Side-chain recognition between a minibinder and an arthropod RGS domain-containing protein

The target was an RGS domain-containing protein from Arthropoda: MYLVLELLVARLAARGADGGPGKKPREPGPHEPLLLDGDAPPTLEEIQSWGQSFDRLMRSAAGRKVFRDFLRGEYSEENIMFWLACEELKREVDPDAVEEKARFIYEDYISILSPKEVSLDSRVRETVNRNMVEPTPHTFDEAQLQIYTLMHRDSYPRFVNSPLYKALARMSAGSPSAPPAQSAQSTQSASVGDAK

The starting binder was an 80-residue minibinder: SELEEYIAQMHDAANAFLAQLVDPGYSEEEKREVKDDMEILYELAQDAAARDERAQPYLPDFADYREQARERFDAFARAQ

A model of the two together, with the target as the first chain:
């Protein structure tokens, strides 16, 4: 929900007090371009690809921000936060930093005492516990895959049917010529996905 | 609060959209985009109200913005 509003405000600014796209400005615009945050808005093609492939969603920086916002509303944000922490650990080259980061990941997401504990099978949890004796960048690879699979099976179908995702696809179209509404049986019966 | 700031930004966006819809500096195609952006803003208000009941009292305001936007666009289109 927060990211969709940012995108609406960006479209507003592009048309803005400057008299709109392709018109002379009525007054000087802000000196702070919206793209200085380092990210261009995702294209319609990129947003549509998120609905077709969970891998494309998770590989997209904008996609992960949107999906995290969705998961926060479902009280399961720990799953993507754990996944991201594991990705960061894989890129760590300093052995002392690897051990420190692995310990933080374990305490935050693996420990049964953590309020952000992710759901792992007993066997996967045992593998993590064994790996913690001498952590590596790959300490959590099996757990990370299990959580990725859980999100793909459980949260992702609700995301693609969510008002959040549908709003993003509509905004990126600008002038939609063929909204998915004609394929009514697959997406319009998403009563589960619209619930809290 | 974070919710109050979110709602305030939505009000600001809605009022800016309504202003764009009566501004002669925008084309019909640009005004259609603005009307469609207001529809999305209403969907955000619905989502906020569904996720947090403290947002529910604001939903009628955004329904009203939505209807105003539709009327302003239709009036412009009739004047073509």
């Amino acid at each position: 929900m927060y990211l969709v509003l940012e995108l609406l405000v960006a479209r507003l600014a592009a048309r803005g007090a400057d008299g709109g796209p392709g018109k002379k400005p009525r007054e000087p615009g802000p000196h702070e371009p919206l793209l200085l945050d380092g990210d261009a808005p995702p294209t319609l093609e990129e947003i549509q690809s998120w609905g077709q492939s969970f891998d494309r969603l998770m590989r997209s920086a904008a996609g992960r921000k949107v999906f995290r916002d969705f998961l926060r509303g479902e009280y399961s944000e720990e799953n993507i936060m754990f996944w991201l922490a594991c990705e960061e650990l894989k890129r760590e080259v300093d052995p002392d930093a690897v051990e420190e980061k692995a310990r933080f990941i374990y305490e935050d997401y693996i420990s049964i005492l953590s309020p952000k504990e992710v759901s792992l099978d007993s066997r996967v949890r045992e593998t993590v516990n064994r790996n913690m004796v001498e952590p590596t960048p790959h300490t959590f690879d099996e757990a990370q895959l299990q959580i990725y699979t859980l999100m793909h099976r459980d949260s992702y179908p609700r995301f693609v049917n969510s008002p959040l995702y549908k709003a993003l696809a509509r905004m990126s179209a600008g002038s939609p010529s063929a909204p998915p509404a004609q394929s009514a049986q697959s997406t319009q019966s998403a009563s589960v996905g619209d619930a809290k | 609060s974070e919710l109050e700031e979110y709602i305030a930004q939505m009000h600001d966006a809605a009022n800016a959209f309504l202003a764009q819809l009566v501004d002669p500096g925008y084309s019909e195609e640009e005004k259609r985009e603005v009307k469609d952006d207001m529809e999305i803003l209403y969907e955000l208000a619905q989502d906020a109200a569904a996720r947090d009941e403290r947002a529910q009292p604001y939903l009628p305001d955004f329904a009203d913005y939505r209807e105003q936007a539709r009327e302003r666009f239709d009036a412009f289109a009739r004047a073509q």

The site lay along the target's N-terminal helix and its flanking residues, from M1 to G16, together with nearby stretches from D69 to G73 and from P163 to R170. It offered both nonpolar side chains, such as L5, L8, L12 and L164, and charged ones, such as E6, R11, R15 and R170. All structures and binding changes reflected a model's assessment of each variant's predicted interface; none was measured. Each step was compared with the parent sequence, meaning the best design up to that point.

Step 1. Y26L replaced a tyrosine in the loop between the binder's first and second helices. The starting design could not be placed reliably on the target, so Y26 had no assignable partners. Once Y26L was introduced, the design became a tighter binder in the prediction, and it was adopted as the parent sequence. The complex now had a defined arrangement, although L26 only grazed target R15. So marginal a contact did not explain the gain, which may have come indirectly from the shape of the loop.

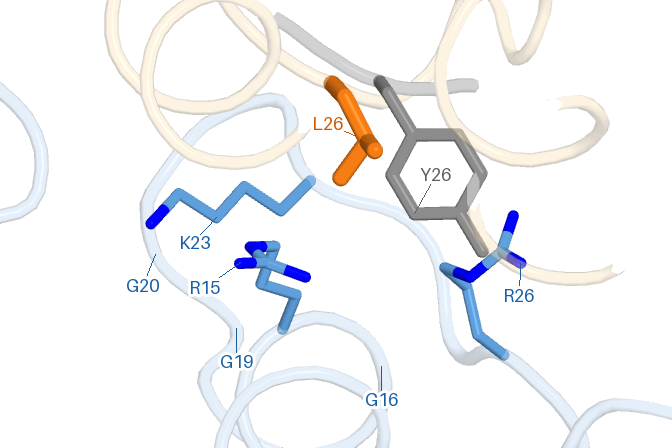
Y26L, with the old side chain in gray, the new one in orange and target residues, including R15, G16 and K23, in blue. Each close-up shows one of several predicted models, with close polar atoms joined by dashes; the text follows the consensus of the predictions, so the two can differ.

Step 2. Q20M altered a glutamine in binder helix 1 that lay against target L12 and R15 and formed hydrogen bonds to R15 and the backbone of L12. According to the model, Q20M likely diminished binding, and it was discarded. The variant had no dependable placement on the target. Methionine can cover nonpolar surface but lacks glutamine's amide, which suggested that the hydrogen bonds helped fix the binder in position.

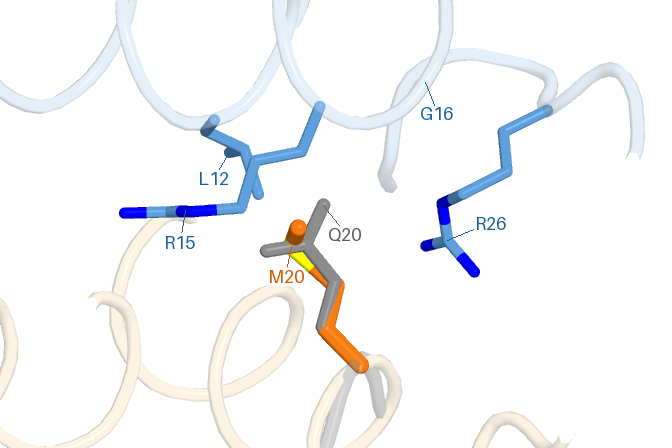
Q20M, with the variant overlaid on the earlier design's pose beside target L12, R15 and G16.

Step 3. E30R reversed the charge of a residue in binder helix 2 that made only glancing contact with target R15 and D18. All told, the E30R variant was predicted to bind much more weakly, and E30 was retained. The model again settled on no clear arrangement. The faint original contacts could not account for this, but charges act at a distance, and an arginine may have been repelled by target R11 and R15.

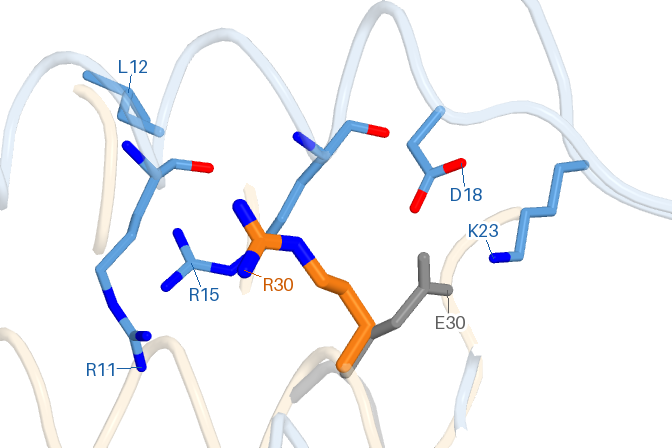
E30R, with the variant overlaid on the earlier design's pose near target R11, R15 and D18.

Step 4. Q9R changed a glutamine in binder helix 1 that rested against target L5. Set side by side, the variant and the parent sequence were expected to bind about equally, so the parent stood. R9 kept the contact with L5 and formed a salt bridge with target E6, while the binder shifted on the site. The new ion pair may have repaid little more than the cost of drawing its charges out of water.

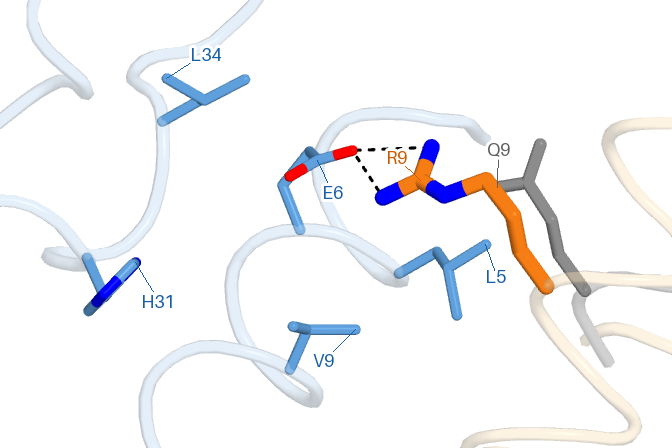
Q9R beside target L5, E6 and V9.

Step 5. E43L replaced a glutamate in binder helix 2 that formed a salt bridge with target R170. Applied to this binder, E43L was predicted to be highly beneficial, and it joined Y26L in the parent sequence. L43 nestled against target P163 and L164, and the binder moved. Its R51 gained a hydrogen bond to the backbone of target D69, while its Q9 and F17 lost their packing against target L5 and L8, respectively. Burying a nonpolar patch probably outweighed the lost ion pair, although the repositioning may also have contributed.

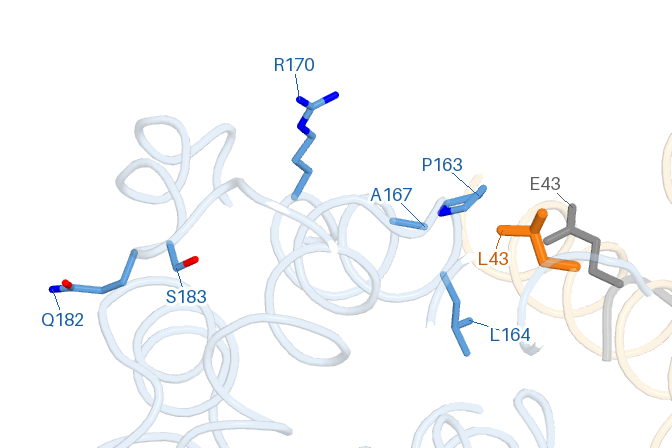
E43L with target P163, L164, A167 and R170.

Step 6. E5A shortened a glutamate in binder helix 1 that leaned on target P30. The change was essentially neutral for computed binding and was not kept. A5 had no persistent partner on the target, implying that the contact with P30 had been worth little.

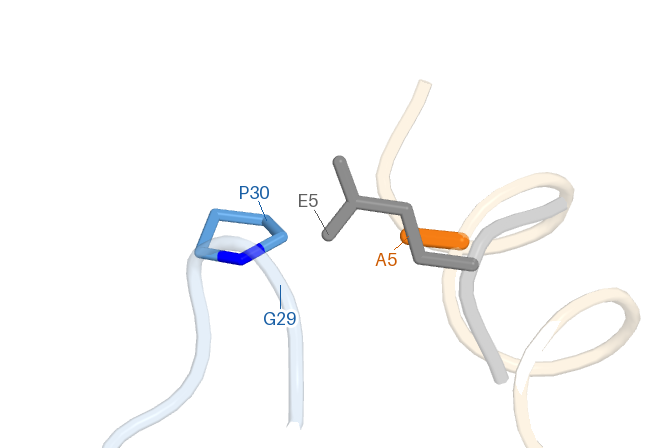
E5A near target G29 and P30.

Step 7. E5I+L26G+L44I changed the binder in three places. E5 had touched target P30, L26 had brushed target R15, and L44, in helix 2, had sat against target M1, V4 and L5. With these mutations in place, the design became a far weaker binder in the model and was set aside. I44 kept leucine's partners, whereas I5 and G26 made no lasting contact. Binder Q20 lost its hydrogen bond to target R15, and binder E33 lost its salt bridge to R15 while gaining contact with target R170. A more flexible glycine loop might have unsettled this polar network, but no single mutation could be blamed.

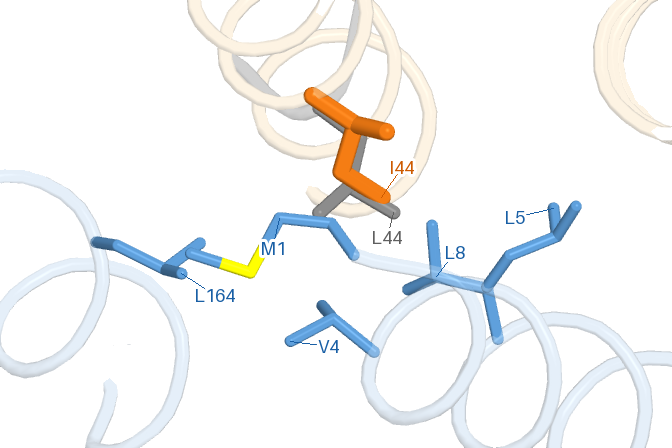
L44I among target M1, V4, L5 and L8.

Step 8. V34R put arginine in place of a valine in binder helix 2 that lay against target R15. The model indicated that V34R likely diminished binding severely, and valine stayed. R34 came close to the like charge of target R11, and binder Q20 lost its packing on target L12 along with its hydrogen bonds to L12 and R15. The longer side chain probably crowded this region, with repulsion adding to the cost.

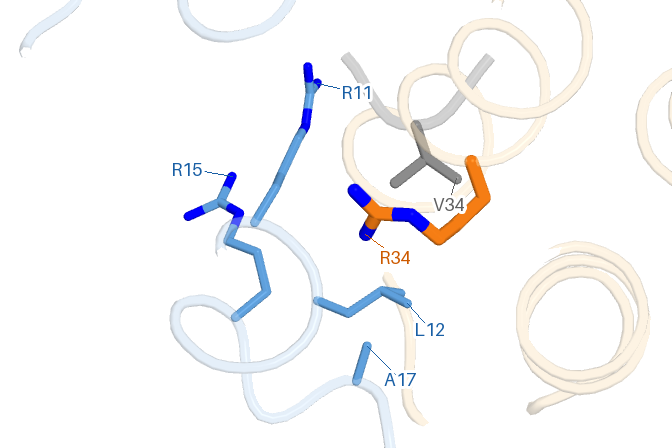
V34R with target R11, L12 and R15.

Step 9. L44V trimmed the binder leucine that contacted target M1, V4 and L5. Overall, the L44V variant was computed to bind more weakly, and it was dropped. V44 reached only V4, and a new contact between binder D37 and target R11 did not make up the difference. Valine was apparently too short to span the nonpolar surface at the start of the target helix.

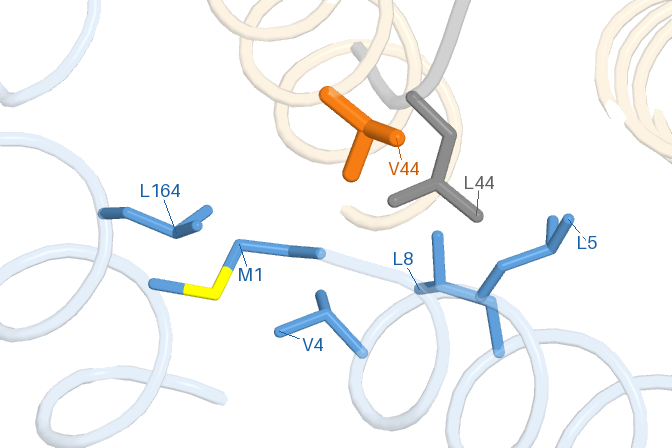
L44V with target M1, V4, L5 and L8.

Step 10. A8L+V34I+I40V resized three nonpolar binder side chains. A8 had no regular partner, V34 touched target R15, and I40 lay among target L8, A167 and L168. Against the parent sequence, the variant was the weaker predicted binder and was not carried forward. Binder L8 found no steady partner, I34 and V40 kept their predecessors' neighbors, and binder F17 regained contact with target L8. These contacts did not explain the decline. Crowding at position 34 or looser filling at position 40 was plausible, but neither was isolated.

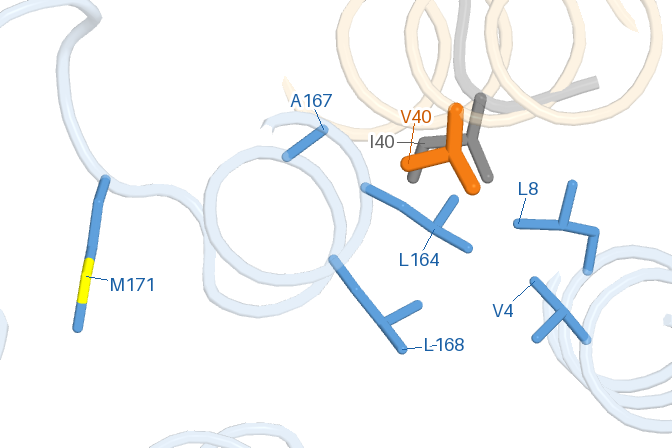
I40V amid target L8, L164, A167 and L168.

Step 11. L44F placed an aromatic ring where the binder's leucine met target M1, V4 and L5. In this binder, L44F was predicted to be strongly detrimental, and leucine was retained. F44 touched M1 and V4 but no longer L5. Since smaller valine and larger phenylalanine both gave up L5 and both fared worse, the position appeared to depend on shape as well as nonpolar character.

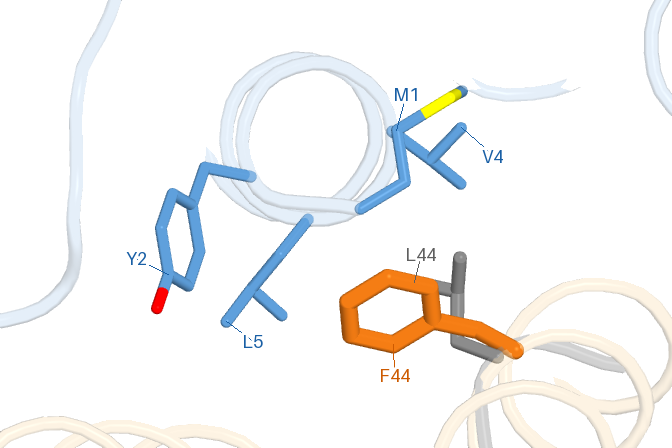
L44F, with the old binder overlaid on the new pose beside target M1, Y2, V4 and L5.

Step 12. V34M gave the binder a longer, uncharged side chain in place of the valine adjoining target R15. The change hurt modelled binding badly and was rejected. The variant could not be positioned with confidence, leaving no contacts to interpret. Charge was therefore unlikely to be the whole problem with V34R: every larger residue tried here belonged to a poorer variant, consistent with limited room.

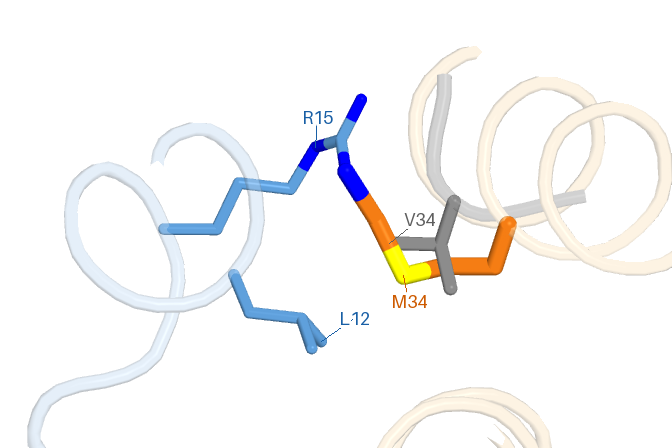
V34M beside target L12 and R15.

Step 13. Q9R+A16G+F17M remodelled binder helix 1, where Q9 now only skimmed target Y2, L5 and G29, and A16 and F17 both rested on target L12. Once these mutations were made, the design became a tighter predicted binder and the new parent sequence. R9 lay against target L5 and formed a salt bridge with E6, G16 scarcely reached L12, and M17 engaged target L8. Flexible methionine may have suited this surface better than a rigid ring. Q9R alone had been neutral, but that was before E43L moved the binder, so the credit could not be divided among the three.

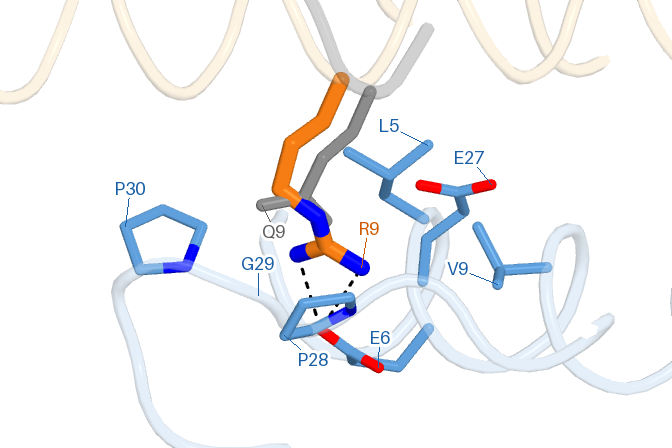
Q9R with target L5, E6, V9 and residues E27 to P30.

Step 14. E2P introduced proline near the binder's N-terminus, where glutamate had lightly touched target Y2. Judging by the model, E2P likely had no appreciable effect on binding, and the parent sequence was unchanged. The backbone of P2 formed a hydrogen bond with Y2, which perhaps added little because water competes well at the edge of an interface.

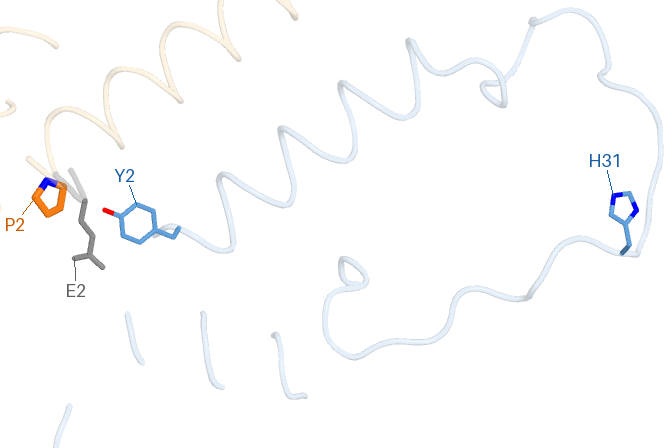
E2P near target Y2 and H31.

Step 15. Y6R+R9Q+R51K altered both binder helices. Y6 had covered target M1, Y2 and L5; R9 had touched target L5 and paired with E6; and R51 had hydrogen-bonded to the backbone of target D69, near the like charge of R72. Taken together, the variant was expected to bind more weakly, and it was not adopted. R6 retained only Y2, Q9 hardly met L5, and binder L44 lost target M1. K51 kept the backbone bond and added a salt bridge with D69, still close to R72. Reduced packing around M1 and L5 was a likely cause, although the mutations' separate effects were unresolved.

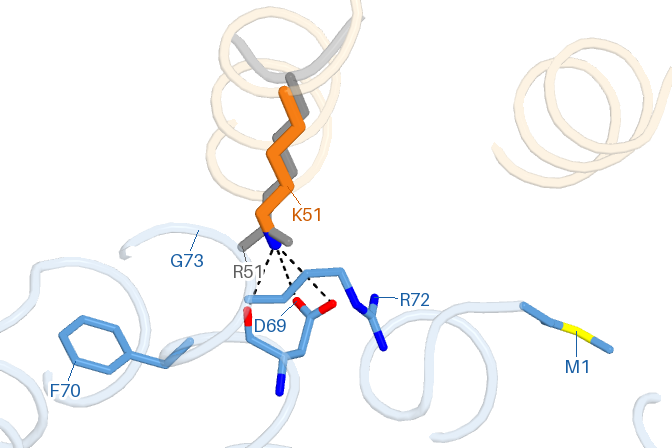
R51K with target D69, F70, R72 and G73.

The best design carried Q9R+A16G+F17M+Y26L+E43L. It had a confidently modelled interface and was predicted to bind far better than the starting design.

Its sequence was: SELEEYIARMHDAANGMLAQLVDPGLSEEEKREVKDDMEILYLLAQDAAARDERAQPYLPDFADYREQARERFDAFARAQ

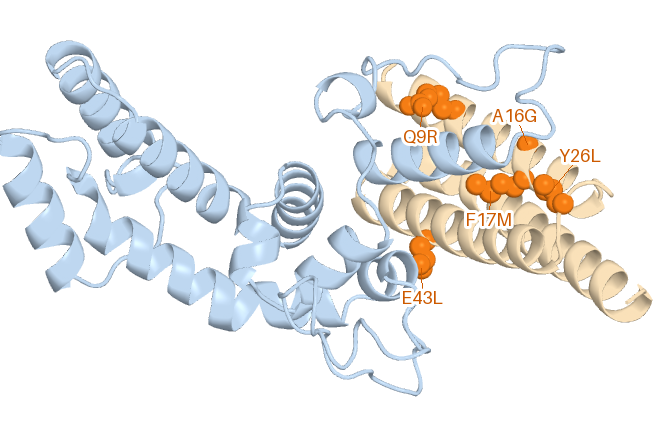
The whole final complex, with the target in pale blue, the binder in pale orange and side chains that differ from the start as orange spheres.

For this target, the predictions favored a closely fitted nonpolar center with polar borders. On binder helix 2, I40, L41, L43 and L44 covered the target's N-terminal helix and the patch from P163 to L168. The clearest preferences were for leucine over glutamate at position 43 and for leucine over valine or phenylalanine at 44. On helix 1, Y6, R9, M10 and M17 extended the packing across target M1, Y2, L5 and L8, although their individual benefits were not established.

Around target R11, R15 and R170, the predictions favored a binder with a hydrogen-bonding amide at position 20, glutamate over arginine at 30, compact valine at 34 and leucine in the loop at 26. Binder E33, D36 and D37 supplied salt bridges to these arginines but were never varied. The predictions disfavored added positive charge in this region, extra bulk at position 34 and loss of packing on target L5. They gave little reward for an added peripheral salt bridge or hydrogen bond alone.